Client: An arginine at the start of a target helix offers both a charged side chain and a backbone for hydrogen bonding. The target is a response regulator, and its partner is a 90-residue minibinder.

Target: MTYTMLIVDDSRVSRLMIRTLVATQRPHWHFLEASNTQEAIDHAIRESIQLAAMDLNTSSIDGFEAARQLHALQDDTKIVLLTANVEQSVRERAQHAQLHFIGKPVTEQTVADMLAIAEG

Starting binder: SDDKFAEVLKKFASPENKLKILLLIFQILEILENGNFDEKEIRKKLKKIFKSNPDYDVVEIFLKALAEIFDFSDEQYNLLMSLVKKEKNQ

A model of the two together, with the target as the first chain:
């Protein structure tokens, strides 16, 4: 079984950062990237995804909606929402939706937390 | 390309500091990508990089490669290099 991680963020810098940091720890994982919800769903139609890291809100991405659509296709994918907005209400929504929630900025702990979610 | 990026990564500081330096560099690039040129934050992160990696030339080469990969404007690139030069001279 191949571990495939999908990274959904409209920033090319952010996607390369996350990919680089995770690949440093897991060099044999397969990586897919999407700059918007439609690209993320197109990947999920074609490939099995074990972990998805999704930016919660950008001009091109609604992270809760992208997560809902991805789970409609692959309900066992582990999804981490990344956000600068760490308000308790957002955290509670993620928990209710059975999504993992990690605050930005990305740190070494962020990478460790994502790996623990993927492999836990 | 991924090959060019991988080659530059091999020239990094010691493995002990590699992840920390990568994080700082990507955080600088995120600031520049957003168009909010927060020079104080960029300089703060550069100071941390130079404390943990004395090889200014490796850091400069890496930042130049990433600026090319991300198609930074001349304005973004010139700002970044001027700040790098200032921190080198301190």
């Amino acid at each position: 079984m191949t571990y495939t991680m999908l990274i959904v963020d409209d920033s090319r810098v952010s996607r390369l950062m996350i990919r680089t940091l995770v690949a440093t720890q897991r060099p044999h994982w397969h990586f897919l990237e999407a700059s918007n919800t439609q690209e993320a769903i197109d990947h999920a139609i074609r490939e099995s995804i074990q972990l998805a890291a999704m930016d919660l809100n950008t001009s091109s991405i609604d992270g809760f909606e992208a997560a809902r659509q991805l789970h409609a296709l692959q309900d066992d994918t582990k999804i981490v929402l990344l956000t600068a907005n760490v308000e308790q209400s957002v955290r509670e929504r993620a928990q209710h939706a059975q999504l993992h929630f990690i605050g930005k900025p990305v740190t070494e702990q962020t990478v460790a937390d994502m790996l623990a979610i993927a492999e836990g | 390309s991924d090959d060019k990026f991988a080659e530059v990564l091999k020239k990094f500081a010691s493995p002990e500091n590699k992840l920390k330096i990568l994080l700082l560099i990507f955080q600088i690039l995120e600031i520049l990508e957003n168009g909010n040129f927060d020079e104080k934050e960029i300089r703060k992160k550069l100071k941390k990089i130079f404390k943990s990696n004395p090889d200014y030339d490796v850091v400069e080469i890496f930042l130049k490669a990433l600026a090319e990969i991300f198609d930074f404007s001349d304005e973004q690139y010139n700002l970044l290099m001027s700040l790098v030069k200032k921190e080198k001279n301190q």

How do they meet?

Consultant: That arginine is the target's R12. The binder's helix 4 meets it, helix 2 runs along target V13, L16, M17, T20 and L21, and helix 1 reaches L16, R19 and T20. All structures and binding effects here are computed, not measured, and may be mistaken.

Client: In helix 1, binder D2 forms a salt bridge with target R19. What does D2M do?

Consultant: It is predicted to strengthen binding and becomes the incumbent, the design that new variants build on and are compared with. M2 rests against target L16. Covering that leucine probably pays more than an exposed ion pair.

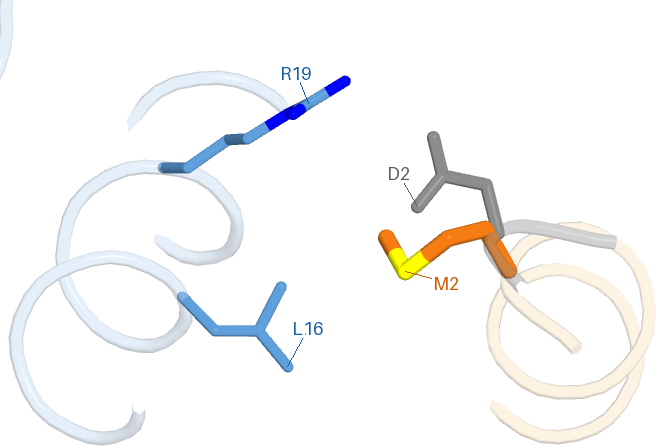
Binder swap D2M near target L16 and R19, with the old side chain gray, the new one orange and target residues blue. These views use one predicted model apiece and draw its polar contacts as dashes; the text follows the consensus of the predictions, so the two can differ.

Client: Binder L29, in helix 2, touches target V13. And L29N?

Consultant: Predicted affinity falls sharply, and the variant has no reliable docking position. A polar amide likely makes a poor cover for valine, and asparagine also suits helices less well.

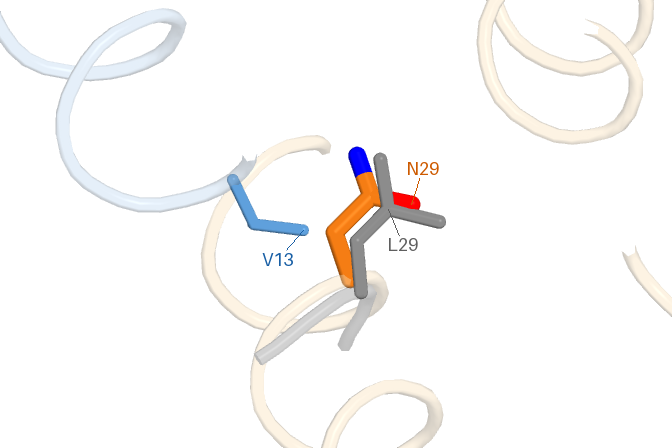
Binder swap L29N with target V13.

Client: On the same helix, L23 contacts target L21, V106, T107 and E108. How does L23K fare?

Consultant: It is far inferior by the score, with no trustworthy placement on the target. Although E108 offers an opposite charge, lysine would probably have to bury its own beside the nonpolar L21 and V106.

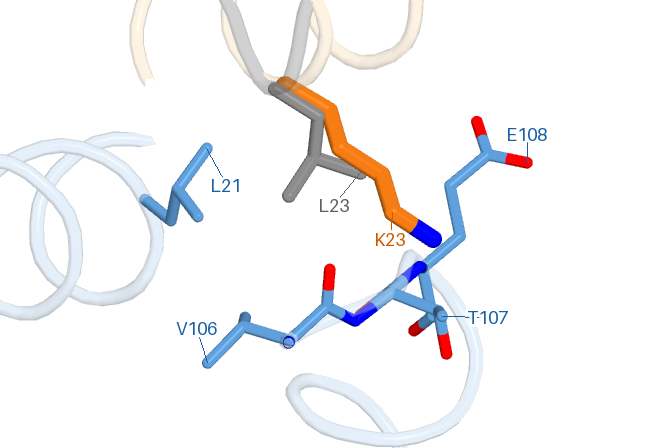
Binder swap L23K, overlaid on the earlier design's pose, with target L21, V106, T107 and E108.

Client: Binder E30, also in helix 2, hydrogen-bonds to target S14. What about E30Y?

Consultant: That is predicted to weaken binding. Y30 only grazes target S11 and V13, so the ring seems to give up the bond for little in return.

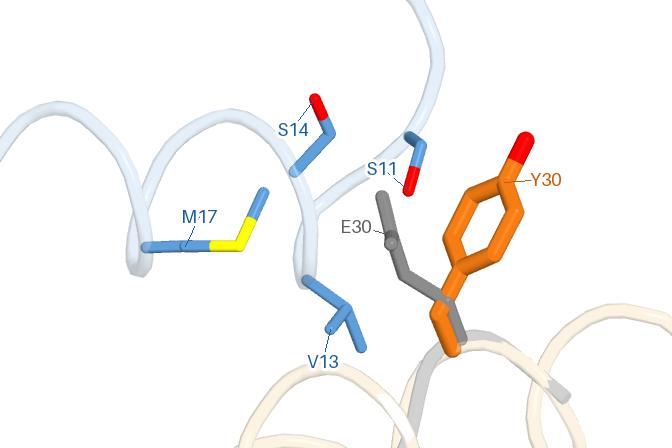
Binder swap E30Y with target S11, V13, S14 and M17.

Client: Binder F26 lies mid-helix against target L16, M17 and T20. Suppose it becomes methionine, F26M.

Consultant: Predicted affinity drops steeply, and the binder's placement becomes uncertain. Methionine is nonpolar too, so this patch probably needs the ring's breadth and rigidity.

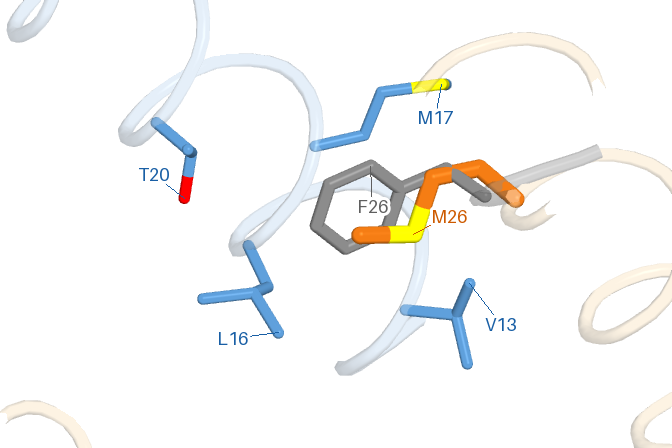
Binder swap F26M with target V13, L16, M17 and T20.

Client: In helix 4, binder F70 sits against target R12, V13 and L16. What follows from F70Y?

Consultant: The variant is inferior by the score. Y70 keeps those neighbors and adds a hydrogen bond to R12's backbone, so the contacts alone don't explain it. Perhaps extra bulk and polarity fit badly here.

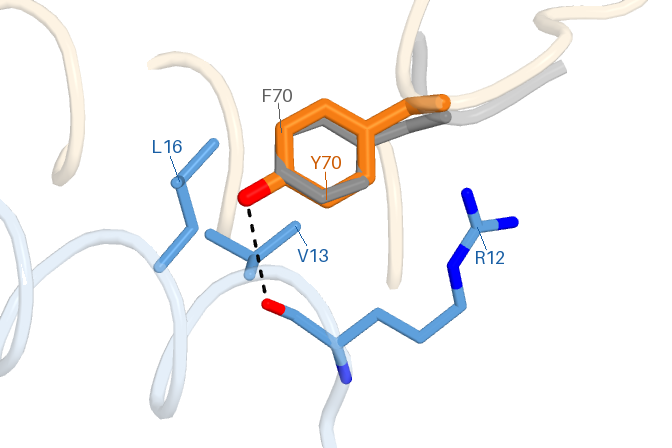
Binder swap F70Y with target R12, V13 and L16.

Client: Back to binder L23, beside target L21, V106, T107 and E108. What does L23I give?

Consultant: Predicted affinity rises, making D2M+L23I the incumbent. I23 keeps those contacts except V106, while binder E33 gains packing against target S11. Unlike lysine, isoleucine keeps the spot nonpolar, and its earlier branch may seat the helix better.

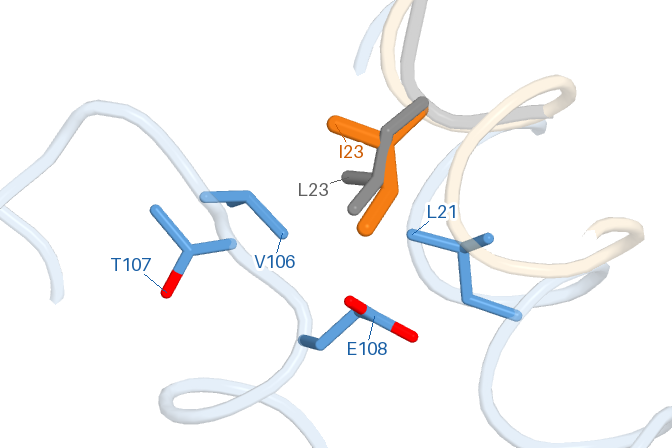
Binder swap L23I with target L21, V106, T107 and E108.

Client: Binder E30 now touches target V13 as well as bonding to S14. How about E30T?

Consultant: It is predicted to weaken binding. T30 scarcely reaches V13 and loses the S14 bond, probably because it is too short.

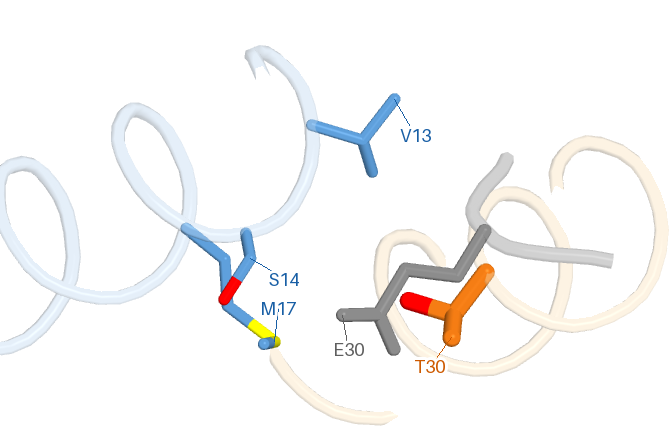
Binder swap E30T with target V13, S14 and M17.

Client: And E30Y on this incumbent, replacing the same contacts with target V13 and S14?

Consultant: Predicted affinity falls. Y30 leans on S14 this time, but without the hydrogen bond or the V13 contact. The long, rigid ring seems ill-shaped for the spot.

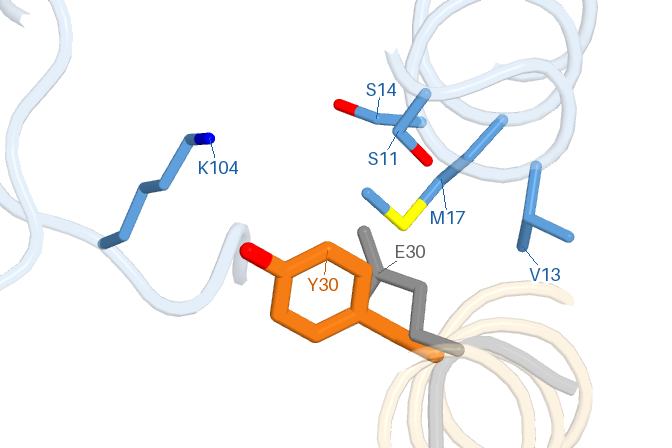
Binder swap E30Y with target S11, V13, S14, M17 and K104.

Client: Binder F70 still meets target R12, V13 and L16. What happens with F70L?

Consultant: It is superior by the score, so the incumbent becomes D2M+L23I+F70L. L70 keeps the same partners. Binder F72 now reaches target V13, while E33 loses its packing on target S11. A smaller nonpolar side chain may let this end settle closer, where tyrosine would crowd it.

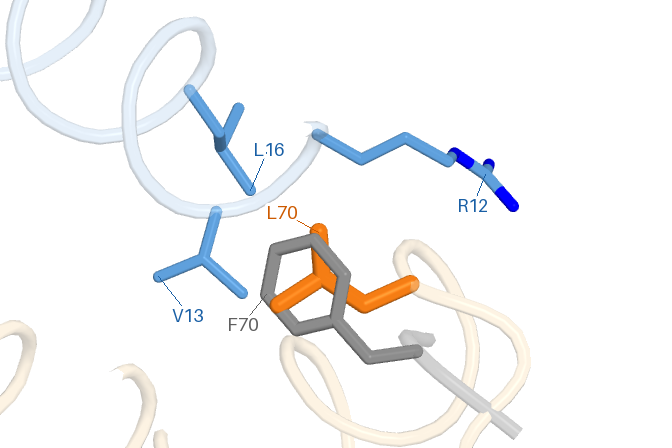
Binder swap F70L with target R12, V13 and L16.

Client: In helix 2, binder K20 just brushes target E108. Does K20N matter?

Consultant: Predicted affinity is about level, and the incumbent stays. N20 hydrogen-bonds to E108 and lies against it, and binder L9 picks up target T20. The new bond may merely offset the lost charge attraction.

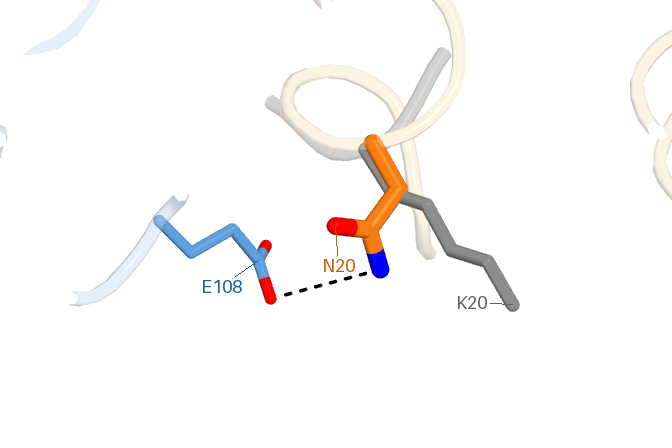
Binder swap K20N with target E108.

Client: Nearby, binder L22 rests on target T20 and L21. What is the effect of L22W?

Consultant: Tryptophan is predicted to weaken binding. W22 touches the same residues, so its bulk finds no new partner and may strain the fit.

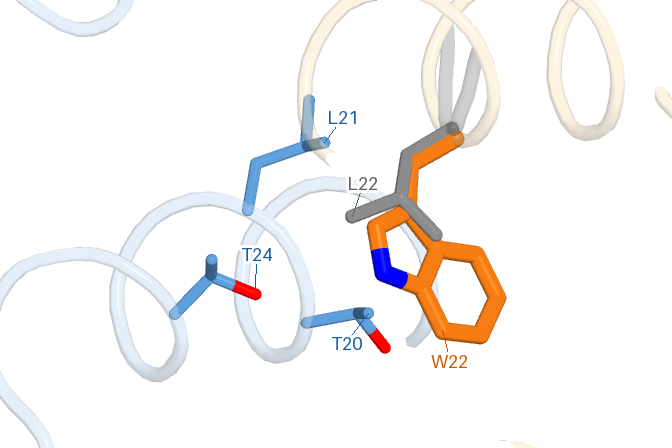
Binder swap L22W with target T20, L21 and T24.

Client: One turn back, binder L19 contacts target L21, T24, Q25 and E108. And L19I?

Consultant: The two are roughly tied by the score, so leucine stays. I19 loses Q25, while binder K20 settles against target E108 and binder E33 against target S11. These small shifts may cancel.

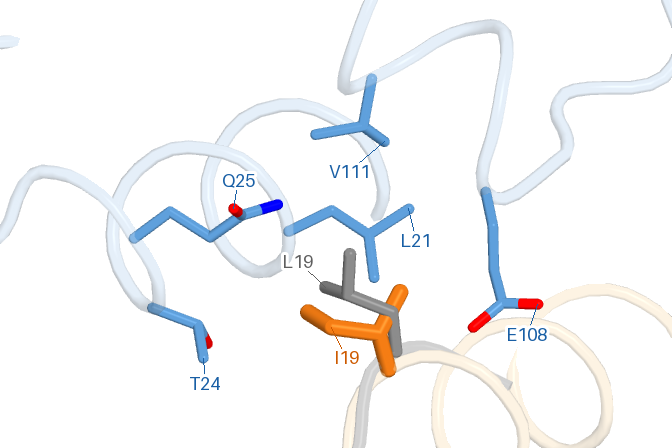
Binder swap L19I with target L21, T24, Q25, E108 and V111.

Client: Take binder L70, against target R12, V13 and L16. What does L70H do?

Consultant: Predicted affinity falls. H70 makes only glancing contact with R12 and leaves V13 and L16. Together with tyrosine, this suggests that polar rings suit the patch poorly.

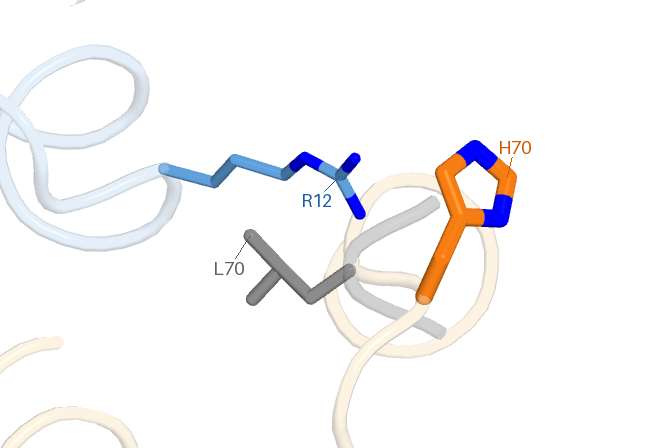
Binder swap L70H, with the old binder overlaid on the new pose, beside target R12.

Client: Binder E33, in helix 2, hydrogen-bonds to target S11 and R12's backbone, and touches V13. What about E33Y?

Consultant: Predicted binding hardly changes, and the swap is not kept. Y33 holds only V13. Binder L29 and F72 lose that valine, binder E30 loses its bond to target S14, and binder M2 gains target R19. The contacts don't explain why so many losses cost so little.

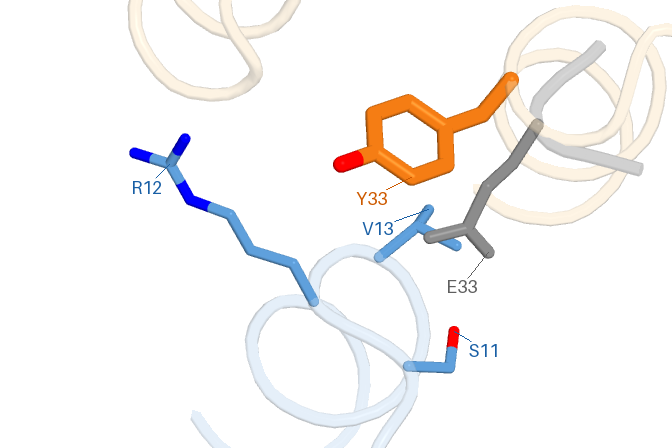
Binder swap E33Y with target S11, R12 and V13.

Client: In a binder loop, F72 touches target V13. How does F72W compare?

Consultant: It is about even by the score, and the incumbent stands. W72 has no lasting target contact, binder L29 and E30 slip off V13, and binder I69 gains target L16. The F72 contact therefore looks dispensable.

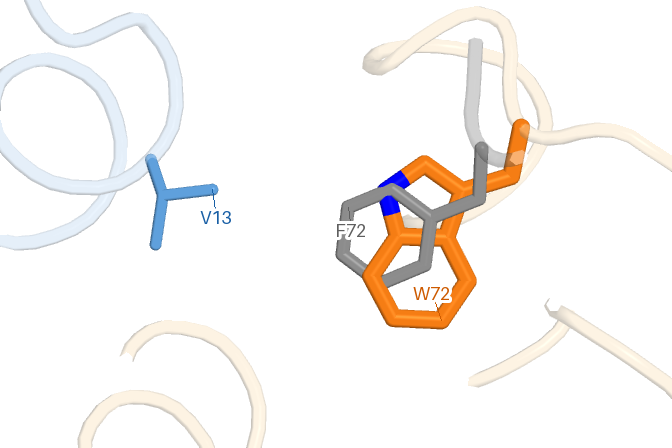
Binder swap F72W with target V13.

Client: Binder E30 still touches target V13 and bonds to S14. What comes of E30L?

Consultant: It is predicted to strengthen binding and joins the incumbent. L30 lies against both residues, while binder I23 gains target M17 and binder E33 packs against target S11 again. The hydrogen bond appears replaceable if the side chain covers V13 and S14 together, which neither threonine nor tyrosine does.

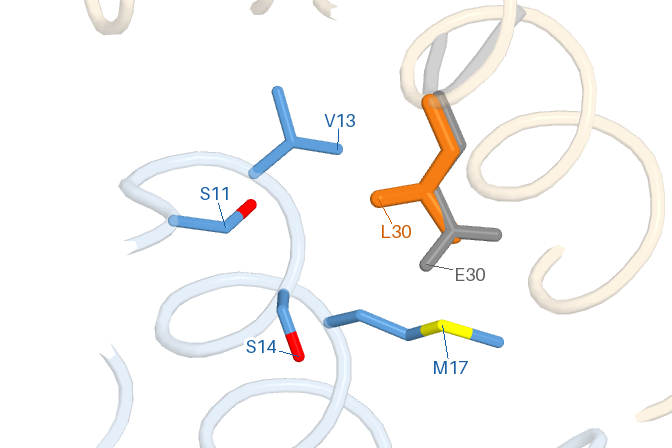
Binder swap E30L with target S11, V13, S14 and M17.

Client: Which design is best overall?

Consultant: D2M+L23I+E30L+F70L. It is far superior to the start by the score, and its interface is predicted with confidence.

Final binder: SMDKFAEVLKKFASPENKLKILILIFQILLILENGNFDEKEIRKKLKKIFKSNPDYDVVEIFLKALAEILDFSDEQYNLLMSLVKKEKNQ

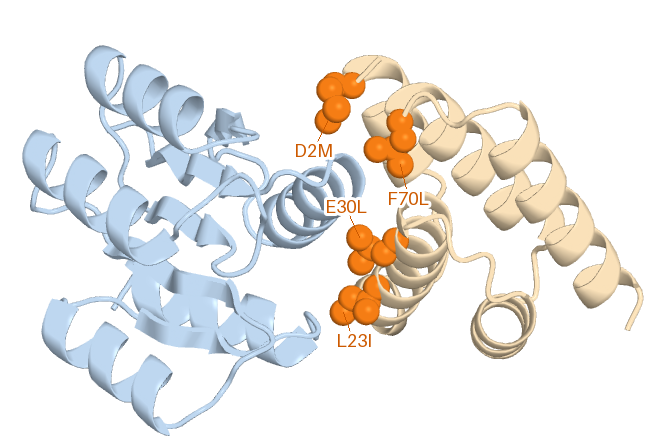
The final complex, with the target pale blue, the binder pale orange and side chains that differ from the start as orange spheres.

Client: So what does this target want from a binder?

Consultant: The predictions favor well-fitted nonpolar side chains along the target's V13, L16, M17, T20 and L21. Binder positions 23, 26 and 29 appear to carry the interface: isoleucine at 23 against target L21, phenylalanine at 26 across L16, M17 and T20, and leucine at 29 on V13. Around them, the predictions prefer methionine at binder position 2 and leucine at 22, 30 and 70.

Polar contacts remain at the rim, where binder E33 bonds to target S11 and the nearby backbone, and binder I69, L70 and D71 engage target R12. Binder positions 19, 20, 33 and 72 each tolerate the swap tried there.

The predictions argue most strongly against lysine at binder position 23, asparagine at 29 and methionine at 26. They also disfavor tryptophan at 22, threonine or tyrosine at 30, and polar rings at 70. On this surface, they tend to reward a close nonpolar fit over added bulk or an extra hydrogen bond.